The target is protein yccU from Aeromonadales.

Target sequence: MDAPEQQRLKRILTDTRNIALVGASNRPERASYQVMEYLQQQGYRVYPVNPQLAGAVILGETCVSGLEDLDQPVQLVNVFRRGEFAADIALDAIEHEALCLWLQEGVSSQAAADAAAEAELEYVEDRCIKVVHRELLG

Starting binder: STPEERIRALRRQLLAHIKKYMKKAASYKQQVKALRKQLREAPASPSNDAALRKELQKKIAVLKKKVNKIRAPWMKKKGELKAQIDEIRRNQ

This is the structural model for those sequences.
């Protein structure tokens, strides 16, 4: 990762306070759970999003079905869903006026990248936000 | 056309409508934000403050109604397009 990209990612993480984590899980062995826990430990407010777990409490936060159910603004949308769903989530993030769409490791989508570029949404793909945060701010 | 091509076309329509809605709503939302700032910063004067607050609150209510009026057809269009995408995915 070159220096301009490091500075961009550091700025994104520093300017973020509220995160929507799409594809949340209530199973502690899952990456989305571990990443949510880490982000909370770093002081972020994390809203878990998963229609299959709506109403469940995950790490002290009530999970919602979709971004439209959040009453609070979020700056960053962190995605643990398959790439075919990432483009739909990008549109939801744009509508919710998020500032960044962040696809986790193993997740990429040309359609999501295109939507983000058209809407001037900061875009990150195929990177674990926990690993990046630890390297740049940890 | 392929199912993927049909989904891509529907997604382009969704994005176009999102951008149109956001542009229209942003002006009203920005005006509401400015009026709320005026309410917070208004100097203390019992008679002037009460009349000014009532006028500003009335303007905010009008702007909120305008936002709601453009939001309803957007929510309907969004639901229709998302349902079409879901149907295409189910039939693959």
């Amino acid at each position: 990762m070159d220096a301009p990209e490091q500075q961009r990612l550091k700025r994104i993480l520093t300017d973020t306070r509220n995160i929507a984590l799409v594809g949340a899980s209530n199973r502690p062995e899952r990456a989305s759970y571990q990443v949510m826990e880490y982000l909370q430990q770093q002081g972020y407010r994390v809203y878990p999003v998963n229609p299959q777990l709506a109403g469940a409490v995950i790490l002290g936060e009530t999970c919602v079905s979709g971004l439209e159910d959040l009453d609070q603004p979020v700056q960053l949308v962190n995605v643990f869903r398959r790439g075919e769903f990432a483009a739909d989530i990008a549109l939801d993030a744009i509508e919710h006026e998020a500032l960044c769409l962040w696809l986790q490791e193993g997740v990429s989508s040309q359609a999501a990248a295109d939507a983000a570029a058209e809407a001037e949404l900061e875009y990150v793909e195929d990177r674990c936000i926990k690993v990046v945060h630890r390297e740049l701010l940890g | 056309s392929t199912p993927e091509e049909r989904i891509r076309a529907l997604r382009r329509q969704l994005l176009a409508h999102i951008k149109k809605y956001m542009k229209k709503a942003a002006s009203y939302k920005q005006q509401v934000k400015a009026l709320r700032k005026q309410l917070r910063e208004a100097p203390a004067s019992p008679s002037n403050d009460a009349a000014l607050r009532k006028e500003l609150q009335k303007k905010i209510a009008v702007l909120k109604k305008k936002v709601n009026k453009i939001r309803a057809p957007w929510m309907k269009k969004k639901g229709e397009l998302k349902a079409q995408i879901d149907e295409i995915r189910r039939n693959q």

All structures and outcomes here are computed predictions, with no experiment behind them.

Problem 1. How does Lys29→His + Lys78→Ala + Arg89→Tyr affect the starting binder?

Solution. It is predicted to impair binding severely. Lys29 in binder helix 1 and Lys78 and Arg89 in helix 2 originally form salt bridges with target Glu97, Glu95 and Asp88, respectively. The mutant cannot be placed reliably, plausibly because this acidic surface needs those positive charges.

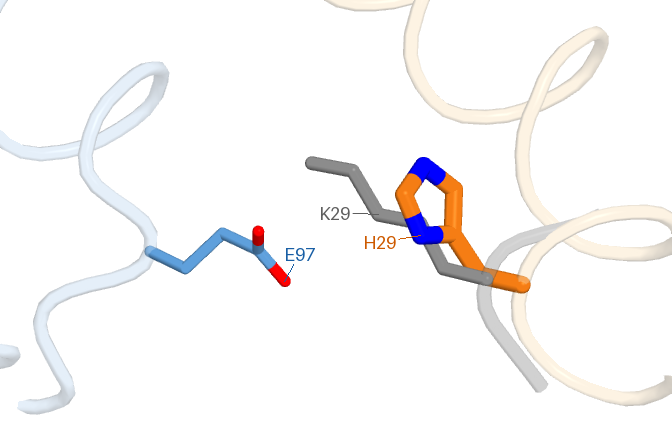
Lys29→His is overlaid on the earlier pose, with the old side chain gray, the new one orange and target Glu97 blue. Only one of the repeated predictions is pictured each time, with dashes for its possible hydrogen bonds; a bond that most other predictions lack is treated as absent in the text.

Problem 2. What follows from Lys19→Asn + Lys78→Asn + Arg89→Leu?

Solution. This is a far poorer predicted binder. Neutral side chains cannot keep the salt bridges to target Glu118, Glu95 and Asp88, and leucine cannot replace Arg89's hydrogen bond to the target's Glu84 backbone. No dependable complex emerges, and no single change can be blamed.

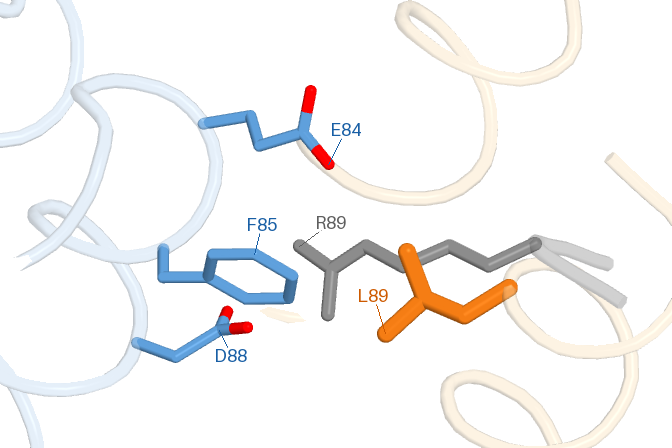
Arg89→Leu is overlaid on the earlier pose beside target Glu84, Phe85 and Asp88.

Problem 3. Where does Leu15→Phe + Ile18→Tyr + Arg89→His rank?

Solution. It ranks far lower, with an uncertain placement. In binder helix 1, Leu15 normally rests against target Leu91, Ile94 and Glu118, and Ile18 against Leu91 and Glu95. Rings may crowd this patch, though losing Arg89's salt bridge could also matter.

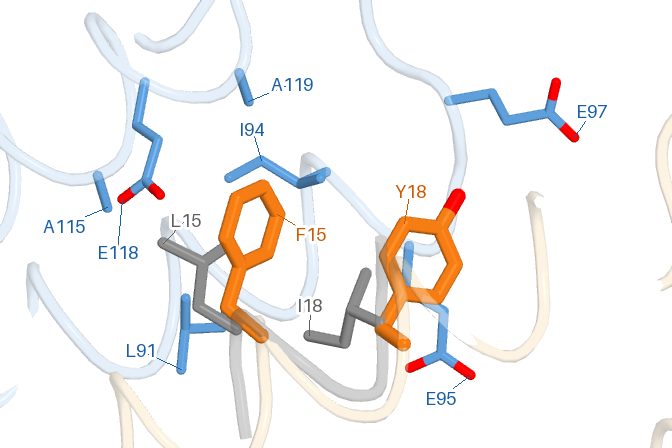
Leu15→Phe + Ile18→Tyr is overlaid on the earlier pose near target Leu91, Ile94, Glu95 and Glu118.

Problem 4. What does Ile18→Thr do alone?

Solution. It is predicted to diminish binding. Threonine still touches target Glu95 but loses Leu91, suggesting that a smaller, polar side chain covers this hydrophobic spot poorly. Binder Lys78 also switches from target Glu95 to Asp92.

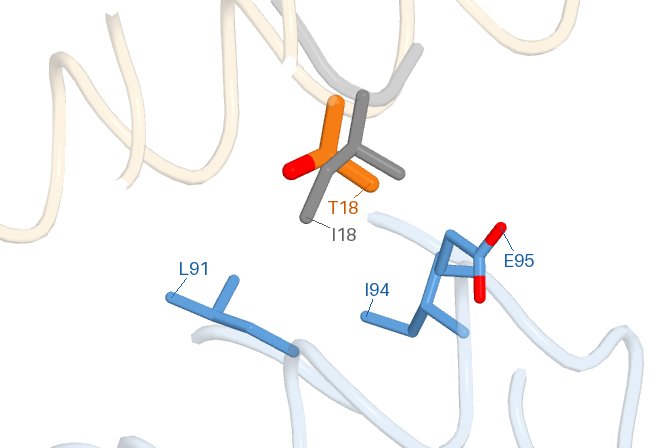
Ile18→Thr appears with target Leu91, Ile94 and Glu95.

Problem 5. How does Lys78→Leu fare?

Solution. The mutant is less likely to bind, by the model. Leucine cannot form the salt bridge to target Glu95, and the docking becomes unreliable, so positive charge probably helps here.

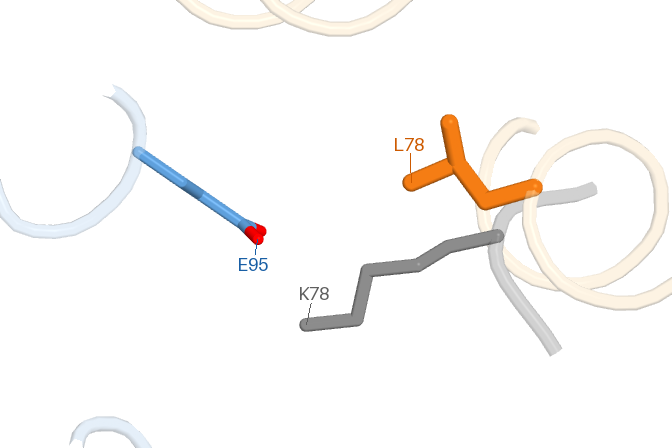
Lys78→Leu is shown beside target Glu95.

Problem 6. What is the effect of Leu14→Tyr in helix 1?

Solution. Predicted binding is essentially unchanged. Either side chain lies against target Leu91, so the ring seems tolerated without adding anything. Leu14 stays.

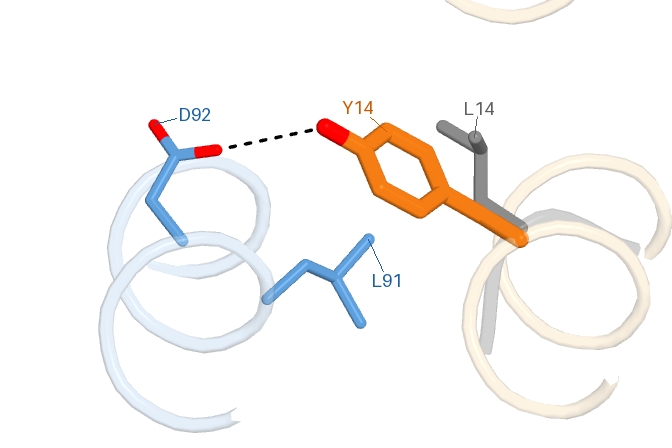
Leu14→Tyr appears with target Leu91 and Asp92.

Problem 7. How does Met22→Glu, further along helix 1, compare?

Solution. It ranks lower, so the starting binder remains the current lead. Methionine nestles against target Ile94 and Glu97, whereas glutamate gives up that packing and brings a negative charge near Glu97, which probably repels it.

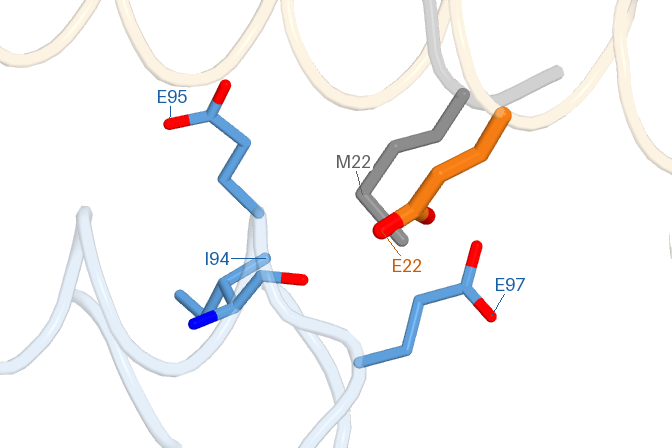
Met22→Glu is drawn with target Ile94, Glu95 and Glu97.

Problem 8. What happens with Lys29→Arg?

Solution. The change is predicted to boost binding greatly, and this mutant becomes the current lead. Arginine keeps the salt bridge to target Glu97 and adds a hydrogen bond to the Glu95 backbone, probably because its broad guanidinium group can serve both. Binder Tyr21 also gains a hydrogen bond to target Glu95, while binder Trp74 loses its packing there and Lys78 its salt bridge.

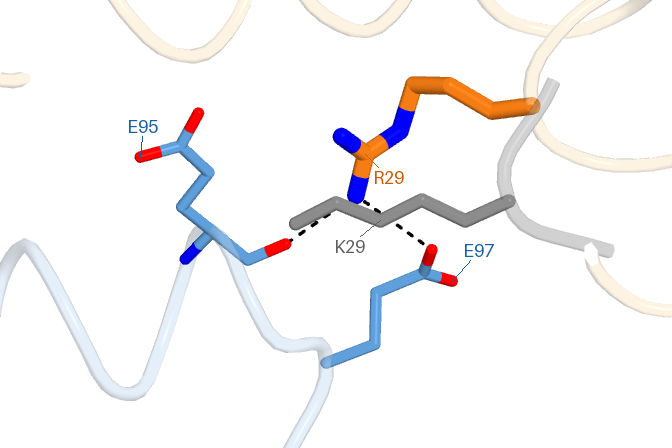
Lys29→Arg is shown with target Glu95 and Glu97, the old binder overlaid on the new pose.

Problem 9. With Arg29 in place, what does Lys19→Arg + Met22→Arg + Lys82→Asn do?

Solution. By the model, binding becomes far less likely. In the current lead, Lys19 pairs with target Glu118, Met22 covers target Ile94, Glu95 and Glu97, and Lys82 in helix 2 pairs with target Asp88. Lost hydrophobic packing or lost charge at position 82 may be responsible, but the mutant's structure is too uncertain to tell.

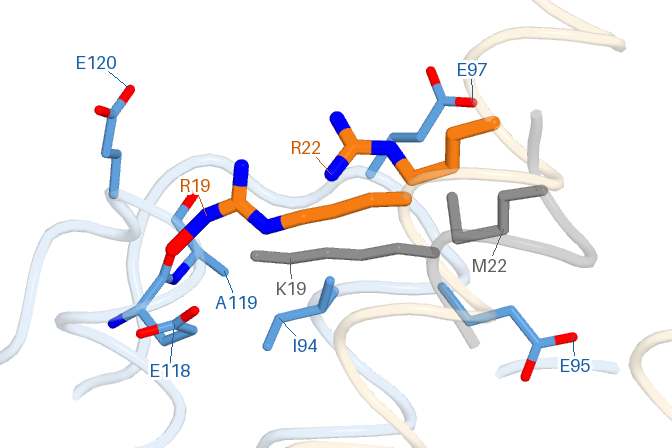
Lys19→Arg + Met22→Arg appears near target Ile94, Glu95, Glu97 and Glu118.

Problem 10. Where does Lys78→Arg rank?

Solution. It ranks lower. Lysine bridges to target Asp92, while arginine also reaches Glu68 and Glu95. However, the binder shifts, and its Arg36 stops packing against target Asp71. The rearrangement may offset the added salt bridges, though the contacts give no clear explanation.

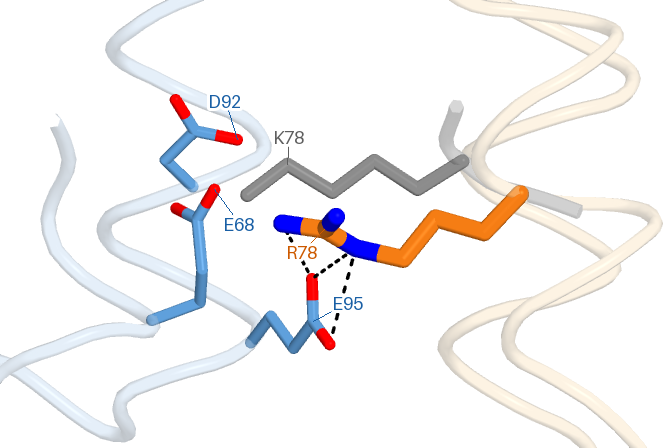
Lys78→Arg is shown with target Glu68, Asp92 and Glu95, the old binder overlaid on the new pose.

Problem 11. What comes of Ile18→Leu?

Solution. The mutant is a better predicted binder and becomes the current lead, retaining Arg29. In this background isoleucine touches only target Glu95, whereas leucine also meets Leu91 and Ile94. Branching further from the backbone seems to suit this hydrophobic patch.

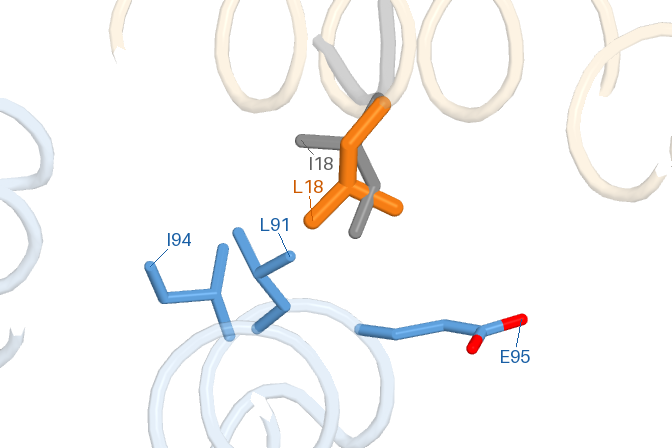
Ile18→Leu is drawn with target Leu91, Ile94 and Glu95.

Problem 12. How does Leu15→Phe + Lys33→Glu + Arg71→Trp fare?

Solution. It is predicted to diminish binding sharply, leaving no trustworthy pose. Binder Lys33 in helix 1 and Arg71 in helix 2 form salt bridges to target Glu97 and Glu95, which neither replacement can keep. Phenylalanine may also fit badly where Leu15 meets target Glu118, but its effect is not isolated.

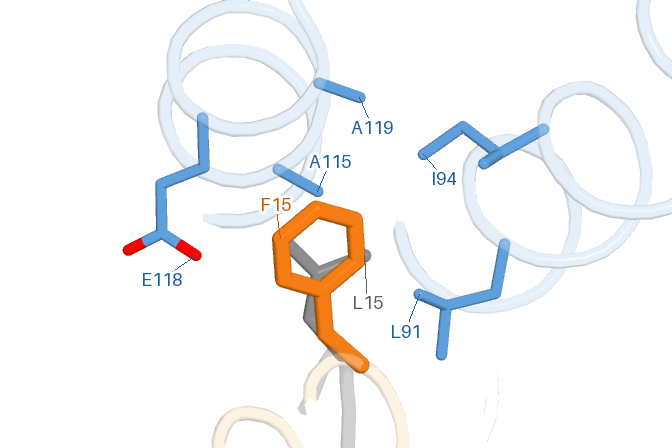
Leu15→Phe appears among target Leu91, Ile94, Ala115, Glu118 and Ala119.

Problem 13. What about Arg11→Lys + Arg36→Glu + Arg40→Met, all in helix 1?

Solution. The result is a much poorer predicted binder. Position 11 trades target Ala111 for Ala87. Glu36 and Met40 make no lasting contact, whereas Arg36 leans on target Asp71 and Arg40 hydrogen-bonds to the Asp71 backbone and Gln72. Releasing this edge of the site probably contributes.

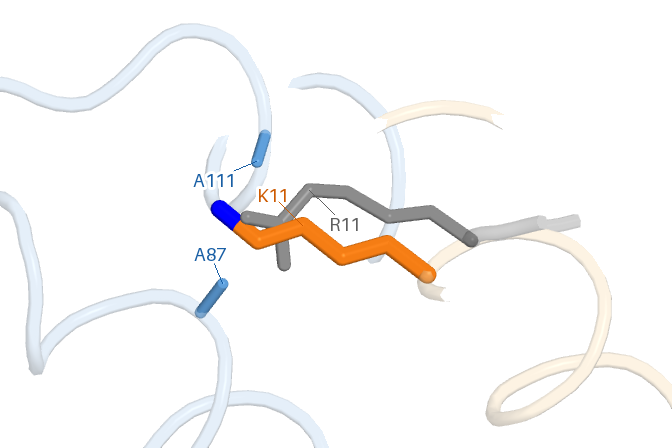
Arg11→Lys is shown with target Ala87 and Ala111.

Problem 14. How does Leu18→Ile + Arg29→Lys + Arg40→Val compare?

Solution. It ranks far lower. The binder shifts, position 18 loses target Ile94, position 29 loses its hydrogen bond to the target's Glu95 backbone, and position 40 lets go of target Asp71, Gln72 and Pro73. Undoing two favorable changes probably hurts, leaving valine's share unclear.

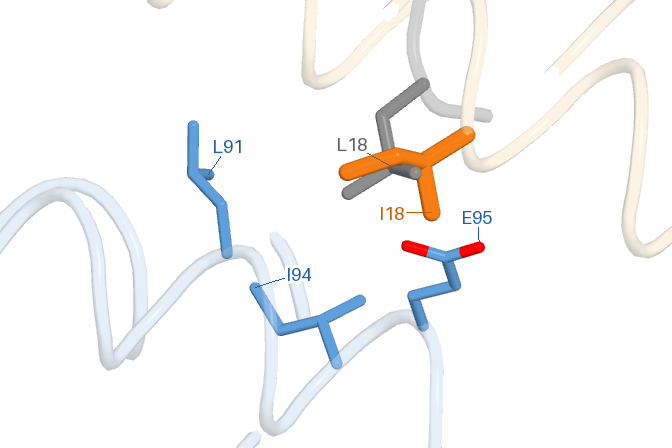
Leu18→Ile appears with target Leu91, Ile94 and Glu95.

Problem 15. What does Lys78→Arg do now that Leu18 is present?

Solution. It ranks about level with the current lead and is not kept. Arginine preserves the salt bridge to target Asp92, engages Asp88 through both side chain and backbone, and touches Leu91. The extra contacts bring no evident gain, but the earlier penalty is gone, suggesting that context matters.

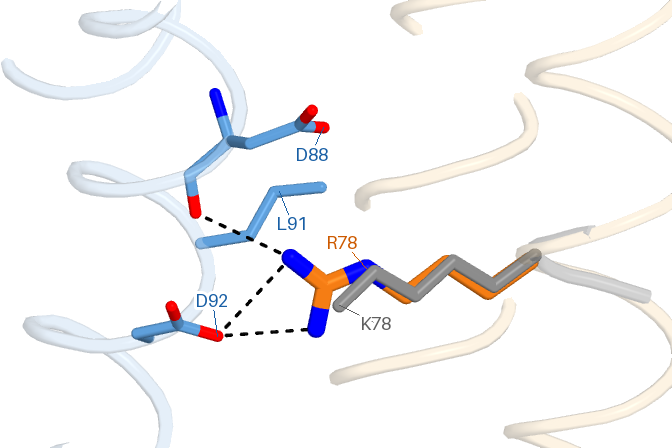
Lys78→Arg is drawn with target Asp88, Leu91 and Asp92.

Problem 16. What results from Arg11→Tyr + Pro43→Glu + Lys78→Arg?

Solution. The combination is predicted to improve binding and becomes the current lead. Where Arg11 touches only target Ala111, tyrosine also lies across Ala87, Asp88 and Leu91 and hydrogen-bonds to Asp88. Arg78 keeps the bridge to target Asp92 and adds a hydrogen bond to the Asp88 backbone. Position 43 in helix 1 has no stable target contact before or after. Tyrosine's ring and hydroxyl are a plausible source of the gain, since Arg78 alone makes little difference, but no mutant isolates Tyr11.

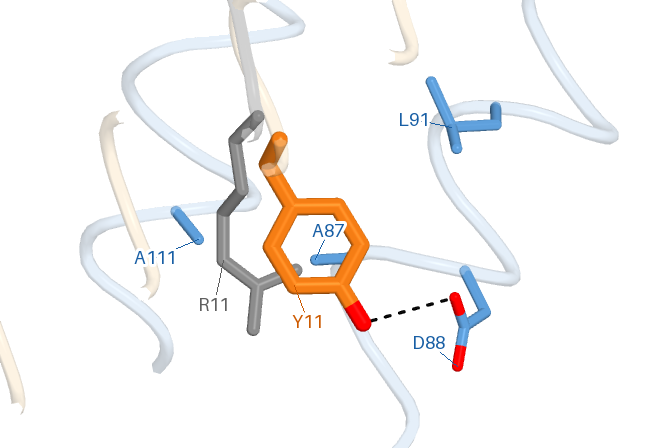
Arg11→Tyr appears with target Ala87, Asp88, Leu91 and Ala111.

The best design overall carries Arg11→Tyr + Ile18→Leu + Lys29→Arg + Pro43→Glu + Lys78→Arg. It ranks far higher than the start and has a confidently predicted interface.

Final binder: STPEERIRALYRQLLAHLKKYMKKAASYRQQVKALRKQLREAEASPSNDAALRKELQKKIAVLKKKVNKIRAPWMKKRGELKAQIDEIRRNQ

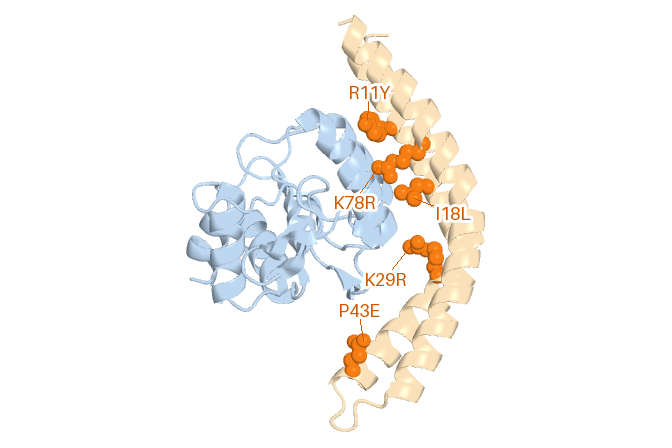
The final complex shows the target in pale blue and the binder in pale orange, with side chains that differ from the start as orange spheres.

Against this target, the predictions favor a hydrophobic center surrounded by positive charge. Binder Leu14, Leu15, Leu18 and Met22 cover the patch around target Leu91 and Ile94. Leucine is preferred at position 18, tyrosine is tolerated at 14, and Tyr11 extends the packing toward target Ala87 and Ala111.

Around that center, the clearest preference is arginine at binder position 29, holding target Glu97 and the Glu95 backbone. Binder Arg8, Lys19, Lys33, Arg36, Arg71, Arg78 and Lys82 pair with the target's acidic side chains, while binder Tyr21, Arg40 and Arg89 supply hydrogen bonds.

The predictions disfavor a small polar residue at binder position 18, an acid at 22 and loss of charge at 78. Rings at 15 or 18 and removal of other basic residues at the interface also look risky, though that evidence comes only from combined changes.